User: What surface of the snake venom protein Snaclec 27, from Echis ocellatus, does this nanobody cover?

Target: DQECPPGWSSHEGHCYKVFSEYKTWVDAEQYCTEQENGGHLVSFHNREEVDFVVKLGYTILKADIVWIGLRDFWRECHWEWSNGAQLDYKGWSDEPNCFIVYTVGNKWLHRKCSSTQQFVCKSPA

Starting nanobody: QLQLVESGGGLVQAGGSMRLSCAASRNIEFFLMGWHRQAPGKQRELVAKILGEMVGYADSVKGRFTISRDNTKNTVYLQMNSLKVEDTAVYYCAAYSGAERRFYWGQGTQVTVSS

Structure prediction before any mutation:
């Protein structure tokens, strides 16, 4: 069956589901892989996919941020904004940084991977 | 597959400037991109990284190097100012894709800073 399971939304050959539970990045990724249709935390190949996922997350959660399937494996070089401003919540953790997207405004940010966030799973259709 | 090709290296006087380019074979907007360098006899080290509007720099280059990106050209840049002899190294472009869950590396470009 090429169709998405009940409760999953279809977009360009993939299935997506928003989860309101709060989980660490690792636990959220694990949860996605354990779904019957499989999957991973959502990842993006193009802007249209980002727009779809952001809209989906906003519609369902009204939440402002969700985990995405990207971690910063390069723990060196503390993050800052490209305009030179310092990021307020970093610089004291040895944990790899994980990334979130705002469901309003489509903005990418990082968080400690041990914090908990709502999330979106993505699987092949 | 993603191919990364570095260019722009060469010989430069201390105190001078140089801009490196990393051309990607496809869209890199959603990749974690970085520049690494390796001096002779030293371990490879990350010098700069970029994702979205966020950047990060090694302490040794902060204030002198600027990483930037032009998604319309699938290219990442490293502007290197106030170069020092200790900046002499082979510079590598690297990319990580969450969608593909793998790393890609370029072949490197030599930067030599003379006194």
């Amino acid at each position: 069956d090429q169709e998405c399971p009940p409760g999953w939304s279809s977009h360009e050959g993939h299935c997506y589901k928003v989860f309101s539970e709060y989980k660490t990045w690792v636990d959220a990724e694990q949860y996605c892989t354990e779904q019957e249709n499989g999957g991973h935390l959502v990842s993006f190949h193009n802007r249209e996919e980002v727009d779809f996922v952001v809209k989906l997350g906003y519609t369902i959660l009204k939440a402002d941020i969700v985990w995405i399937g990207l971690r910063d494996f390069w723990r060196e070089c503390h993050w800052e904004w490209s305009n030179g401003a310092q990021l307020d919540y970093k610089g004291w953790s040895d944990e790899p940084n994980c990334f979130i997207v705002y469901t309003v405004g489509n903005k990418w940010l990082h968080r400690k991977c041990s914090s908990t966030q709502q999330f979106v799973c993505k699987s092949p259709a | 597959q993603l191919q990364l090709v570095e260019s722009g290296g060469g010989l430069v006087q201390a105190g001078g400037s140089m801009r490196l380019s990393c051309a990607a074979s496809r869209n890199i907007e959603f990749f974690l991109m970085g520049w690494h360098r390796q001096a002779p006899g030293k371990q490879r080290e990350l010098v700069a990284k970029i994702l979205g509007e966020m950047v990060g720099y090694a302490d040794s280059v902060k204030g002198r190097f600027t990483i930037s990106r032009d998604n319309t050209k699938n290219t990442v840049y490293l502007q290197m100012n106030s170069l020092k002899v200790e900046d002499t190294a082979v510079y590598y472009c690297a990319a990580y894709s969450g969608a593909e869950r793998r790393f890609y590396w370029g072949q490197g470009t030599q930067v030599t800073v003379s006194s």

Reply: It covers a surface made mostly of loops and rich in aromatic side chains. The nanobody's first binding loop, CDR1, reaches the patch around target Phe44 and Arg47. CDR2 runs along target Trp79 to Ser82, and CDR3 meets target His40, Phe73 and Trp74. Numbering is sequential along each chain, with no antibody scheme applied. All structures and binding effects here are computed predictions, not experimental findings.

User: Taking the starting design as the reference, does the Met33Trp variant retain less affinity?

Reply: No, it is predicted to retain about the same. In CDR1, methionine and tryptophan alike only graze target Trp74, so the larger ring adds little. Binder Lys49 loses its hydrogen bond to that residue's backbone, and binder Ala94 its contact with it, at no evident cost. Met33 stays.

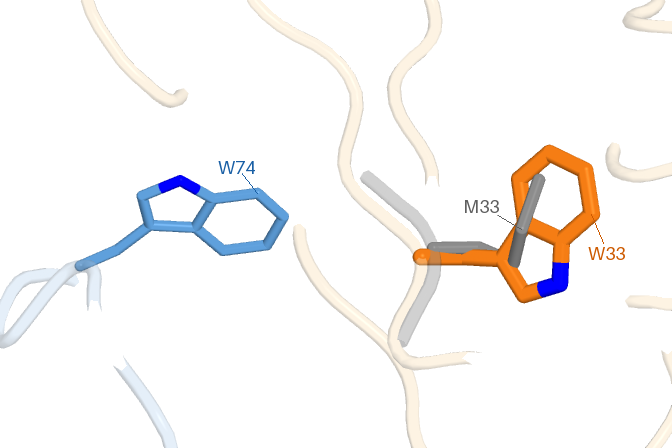
Met33Trp beside target Trp74, with the old side chain gray, the new one orange and the target's residues blue. Dashes in these pictures mark polar contacts in a single prediction; the text counts only contacts that most of the models share.

User: Is Glu53Leu an upgrade?

Reply: No, a predicted downgrade. Glu53 in CDR2 rests against target Trp81 and hydrogen-bonds through its backbone to target Ser82. The variant cannot be placed reliably on the target, so the cause is unclear. The reference stands.

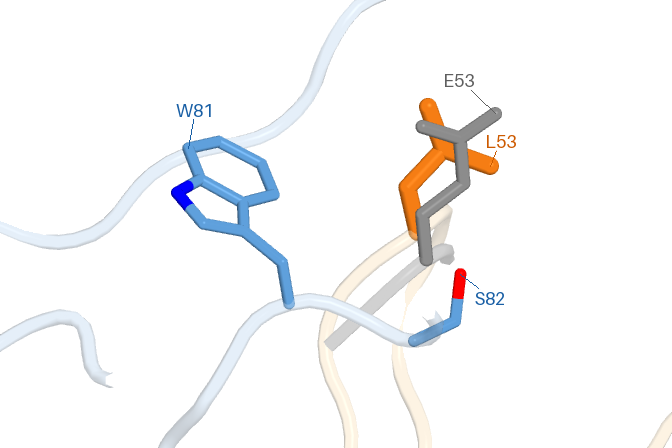
Glu53Leu with target Trp81 and Ser82.

User: How does Tyr96Ile look for binding?

Reply: Promising: predicted binding improves. The CDR3 tyrosine lies against target Leu70 and Phe73, whereas isoleucine meets Phe73 and Trp74. A compact, branched side chain may fit those neighbouring rings better. Binder Phe103 loses contact with target Trp74, while binder Val55 gains contact with target Glu80. This variant becomes the reference.

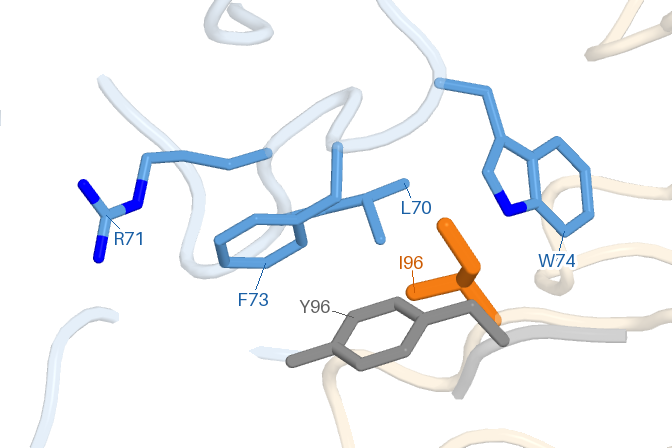
Tyr96Ile with target Leu70, Arg71, Phe73 and Trp74.

User: Is the Leu51Val+Gly52Phe+Glu53Gly version a better binder than the reference?

Reply: Yes, it is predicted to be the better binder. In CDR2, Val51 keeps leucine's contacts with target Trp79 and Phe99 but gives up Leu70 and Trp108. Binder Phe52, replacing a glycine with no steady contact, covers those two along with target Ile68 and Phe99. Binder Gly53 loses target Trp81 but keeps the backbone bonds to Ser82.

The new ring plausibly fills a hydrophobic patch while its smaller neighbours make room, though no substitution can be credited alone. All three enter the reference.

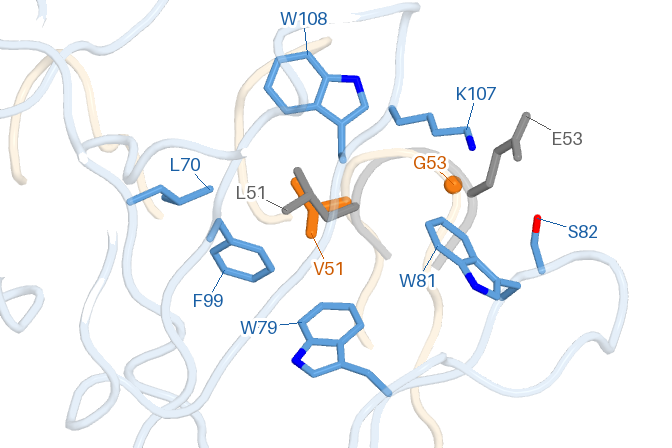
Leu51Val+Glu53Gly with target Leu70, Trp79, Trp81, Ser82, Phe99 and Trp108.

User: What does Val55Ile do to the binder's affinity?

Reply: Nothing meaningful; computed affinity holds steady. Either CDR2 residue touches target Glu80 and Ser82 and pairs with the Glu80 backbone, so the extra carbon seems to add little. A salt bridge from binder Lys62 to target Glu80 appears without clear benefit. Val55 stays.

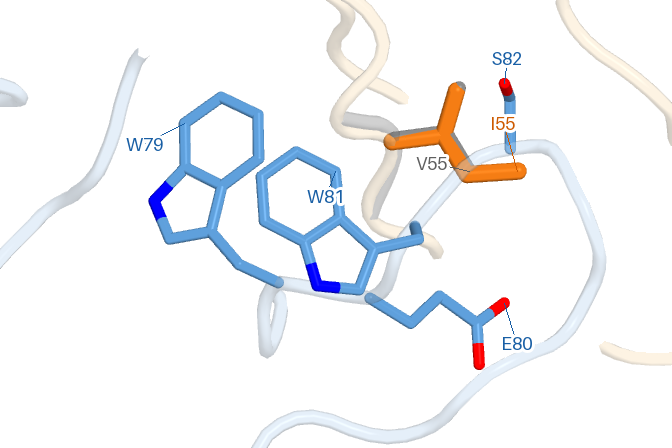
Val55Ile with target Trp79, Glu80, Trp81 and Ser82.

User: Would Glu100Pro hurt the binder's grip?

Reply: No, it is expected to improve it. The CDR3 glutamate has no steady partner, while proline rests on target His40. Binder Ala99 moves from target His45 to His40 and forms hydrogen bonds from its backbone to target Ser43 and Gly69, as binder Arg101 releases His40. Proline restricts the backbone and may favor a loop shape that allows these bonds. It joins the reference.

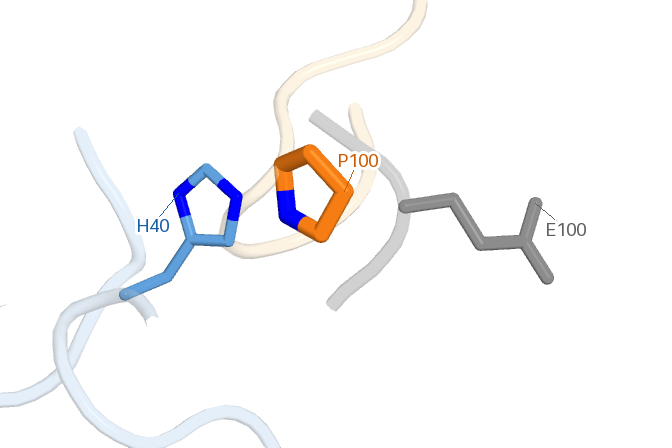
Glu100Pro near target His40, with the old binder laid onto the new pose.

User: Does the Gly98Pro variant retain less affinity than the reference?

Reply: Yes, it is predicted to retain less. Gly98 in CDR3 only brushes target Ser43, Gly69 and Leu70. Proline sits more closely against Ser43 and Leu70, but binder Ala99 loses its hydrogen bond to target Ser43, and binder Met54 its contact with target His110. A rigid ring here may distort the loop. Gly98 stays.

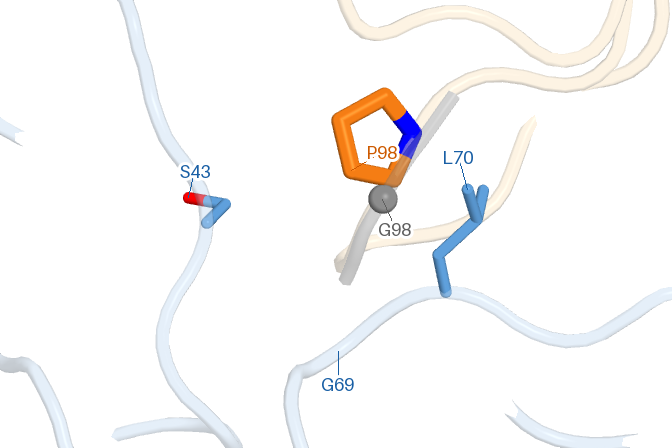
Gly98Pro with target Ser43, Gly69 and Leu70.

User: Is Val51Leu an upgrade?

Reply: No, a large predicted downgrade. Restoring the CDR2 leucine keeps target Trp79 and Phe99 and regains Leu70, but binder Phe52 loses target Ile68, Leu70 and Phe99. The two binder side chains appear to compete for space, suggesting that the best size at one position depends on its neighbour. Val51 stays.

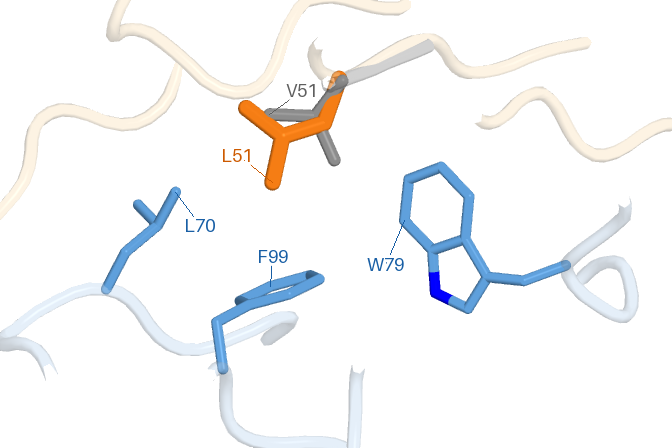
Val51Leu with target Leu70, Trp79 and Phe99.

User: How does Phe103Tyr look for binding?

Reply: Poor; modelled binding deteriorates. The CDR3 phenylalanine lies against target Phe73, whereas tyrosine only skims Phe73 and Trp74. Its polar hydroxyl gains no hydrogen bond to the target and may push the ring out of place. The reference keeps Phe103.

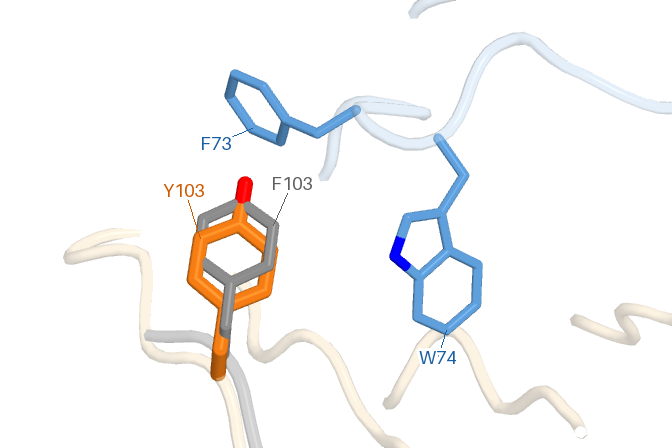
Phe103Tyr with target Phe73 and Trp74.

User: Is Val55Ile+Tyr at position 96, that is, Val55Ile+Ile96Tyr, a better binder than the reference?

Reply: No, it is predicted to be a far poorer binder. Binder Ile55 keeps the backbone bond to target Glu80 but otherwise touches only Ser82. Binder Tyr96 trades target Trp74 for Leu70 again, and binder Ala99 loses target His40 and its bond to Ser43. Given the earlier single substitutions, tyrosine is the likelier cause, though this pair does not separate them. Neither is kept.

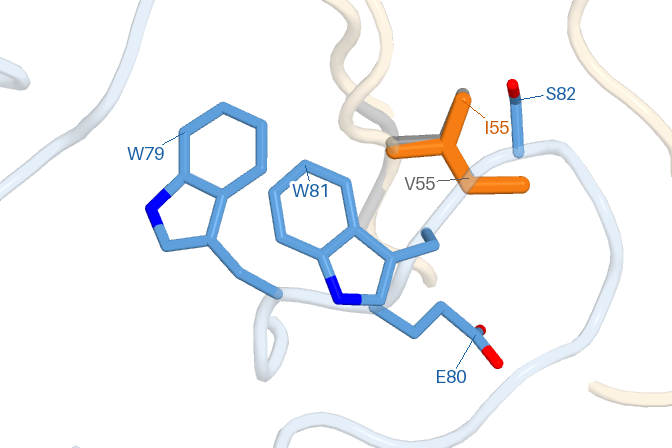
Val55Ile with target Trp79, Glu80, Trp81 and Ser82.

User: What does Phe52Asp+Met54Val+Arg101Lys do to affinity?

Reply: It lowers predicted affinity sharply. In the reference, binder Phe52 covers the hydrophobic patch, its CDR2 neighbour Met54 lies among target Trp79, Trp81, Phe99 and His110, and Arg101 in CDR3 touches target Phe73. The variant has no dependable bound structure. Placing a charge against nonpolar residues and shortening the methionine could both be costly, but the blame cannot be divided. The reference stands.

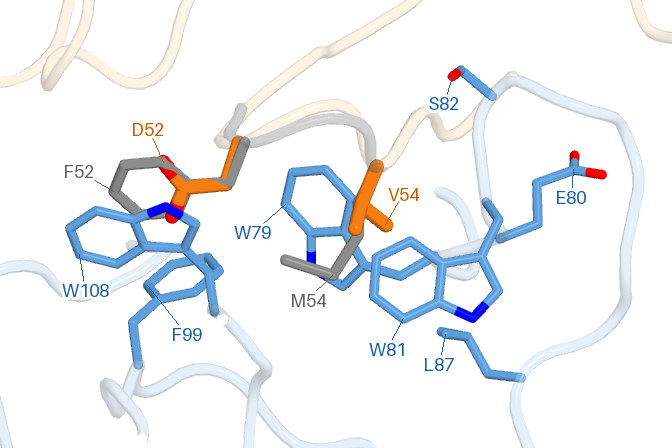
Phe52Asp+Met54Val laid onto the earlier design's pose, with target Trp79, Trp81, Phe99 and Trp108.

User: Would Leu32Phe hurt the binder's grip?

Reply: Yes, it is expected to weaken binding greatly. Leu32 in CDR1 sits against target Asp72, Trp74 and Trp79. Phenylalanine keeps these and adds target Phe73, but binder Phe103 loses its own contact with that ring. The added bulk may crowd a site that is already filled. Leu32 stays.

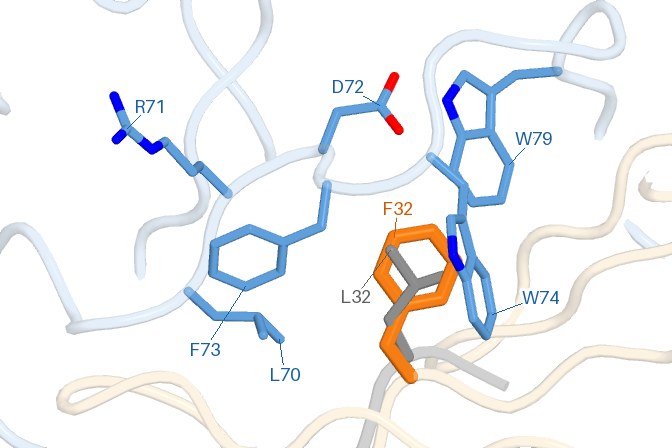
Leu32Phe with target Asp72, Phe73, Trp74 and Trp79.

User: Does the Val55Thr+Arg101Thr variant retain less affinity than the reference?

Reply: No, it is predicted to hold more. Thr55 in CDR2 keeps the backbone bond to target Glu80 but sheds valine's packing against Glu80 and Ser82. Thr101 in CDR3 touches target Phe73, as arginine does. These contacts do not explain the gain, and neither substitution is tested alone. Both enter the reference.

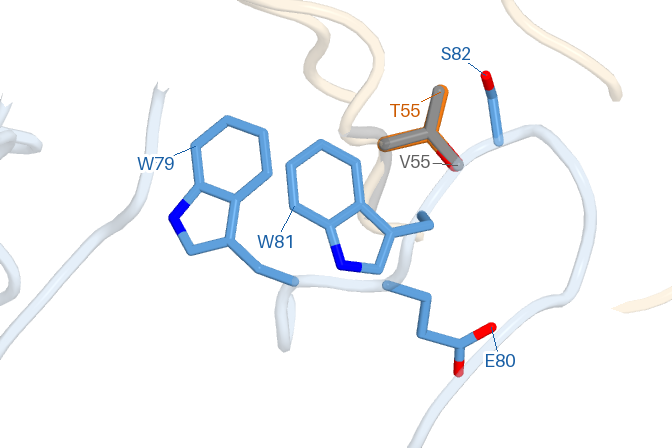
Val55Thr with target Trp79, Glu80, Trp81 and Ser82.

User: Is Phe52Trp an upgrade?

Reply: No, a downgrade in the predictions. Both CDR2 rings contact target Ile68, Leu70, Phe99 and Trp108, so the partners alone give no reason. The larger indole may fit the same space less comfortably. Phe52 stays.

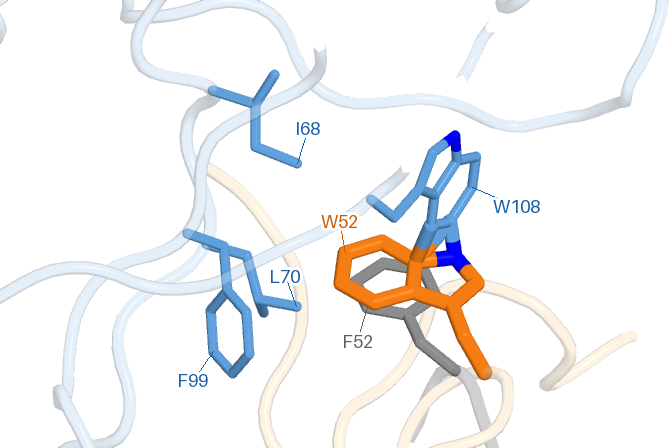
Phe52Trp with target Ile68, Leu70, Phe99 and Trp108.

User: How does Gly53Ala look for binding?

Reply: Poor; predicted binding declines. Alanine keeps the CDR2 backbone bonds to target Ser82 and adds contact with Trp81. However, binder Phe52 loses target Ile68, and binder Met54 loses target His110. With Phe52 present, glycine's flexibility may help both neighbours settle. Gly53 stays.

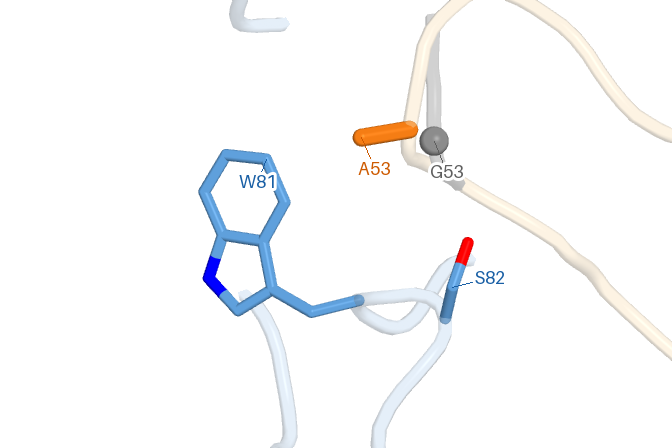
Gly53Ala with target Trp81 and Ser82.

User: Is the Phe30Gln version a better binder than the reference?

Reply: No, it is modelled as a much poorer one. Phe30 in CDR1 nestles among target Phe44, His45, Asn46, Arg47, Val50 and Trp108. Glutamine keeps only Phe44, and the salt bridge from binder Glu29 to target Arg47 disappears. A flexible polar side chain apparently cannot replace the broad ring. Phe30 stays.

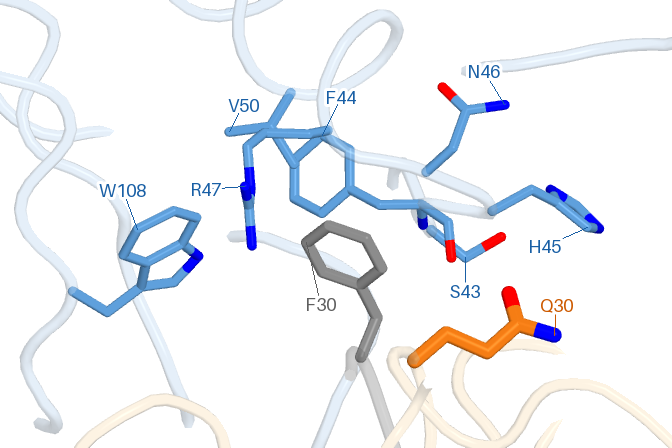
Phe30Gln with target Phe44, His45, Asn46, Arg47, Val50 and Trp108.

User: Which design is best overall?

Reply: The current reference, carrying Leu51Val+Gly52Phe+Glu53Gly+Val55Thr+Tyr96Ile+Glu100Pro+Arg101Thr. It is predicted to bind far better than the start, and its interface is modelled with confidence.

Final nanobody: QLQLVESGGGLVQAGGSMRLSCAASRNIEFFLMGWHRQAPGKQRELVAKIVFGMTGYADSVKGRFTISRDNTKNTVYLQMNSLKVEDTAVYYCAAISGAPTRFYWGQGTQVTVSS

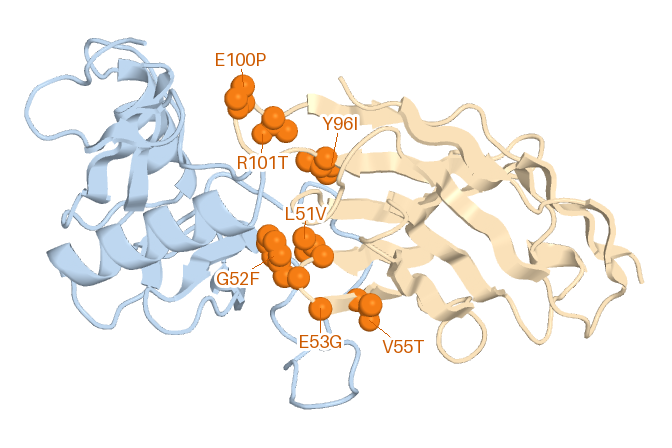
The final complex, with the target pale blue, the binder pale orange and side chains that differ from the start as orange spheres.

User: What does this target want from a binder?

Reply: The predictions favor closely sized hydrophobic side chains. On the binder, that means phenylalanine at 30 and 52, a small Val51 alongside, and Met54 among the target's aromatic rings. Binder Leu32, Ile96 and Phe103 suit the region around target Phe73 and Trp74.

They also favor backbone hydrogen bonds, from binder Gly53 and Thr55 to target Ser82 and Glu80, and from binder Ala99, flanked by Gly98 and Pro100, to target Ser43 and Gly69. Threonines at binder 55 and 101 are favored as a pair. Binder Glu29, Lys49 and Lys62 form salt bridges with target Arg47, Asp72 and Glu80, though none is substituted to test its worth.

The predictions argue against extra bulk at binder 32, 51, 52 and 53, tyrosine at 96, proline at 98, and more polar replacements at 30 or 103. A new contact seems a poor trade when it displaces a well-seated neighbour.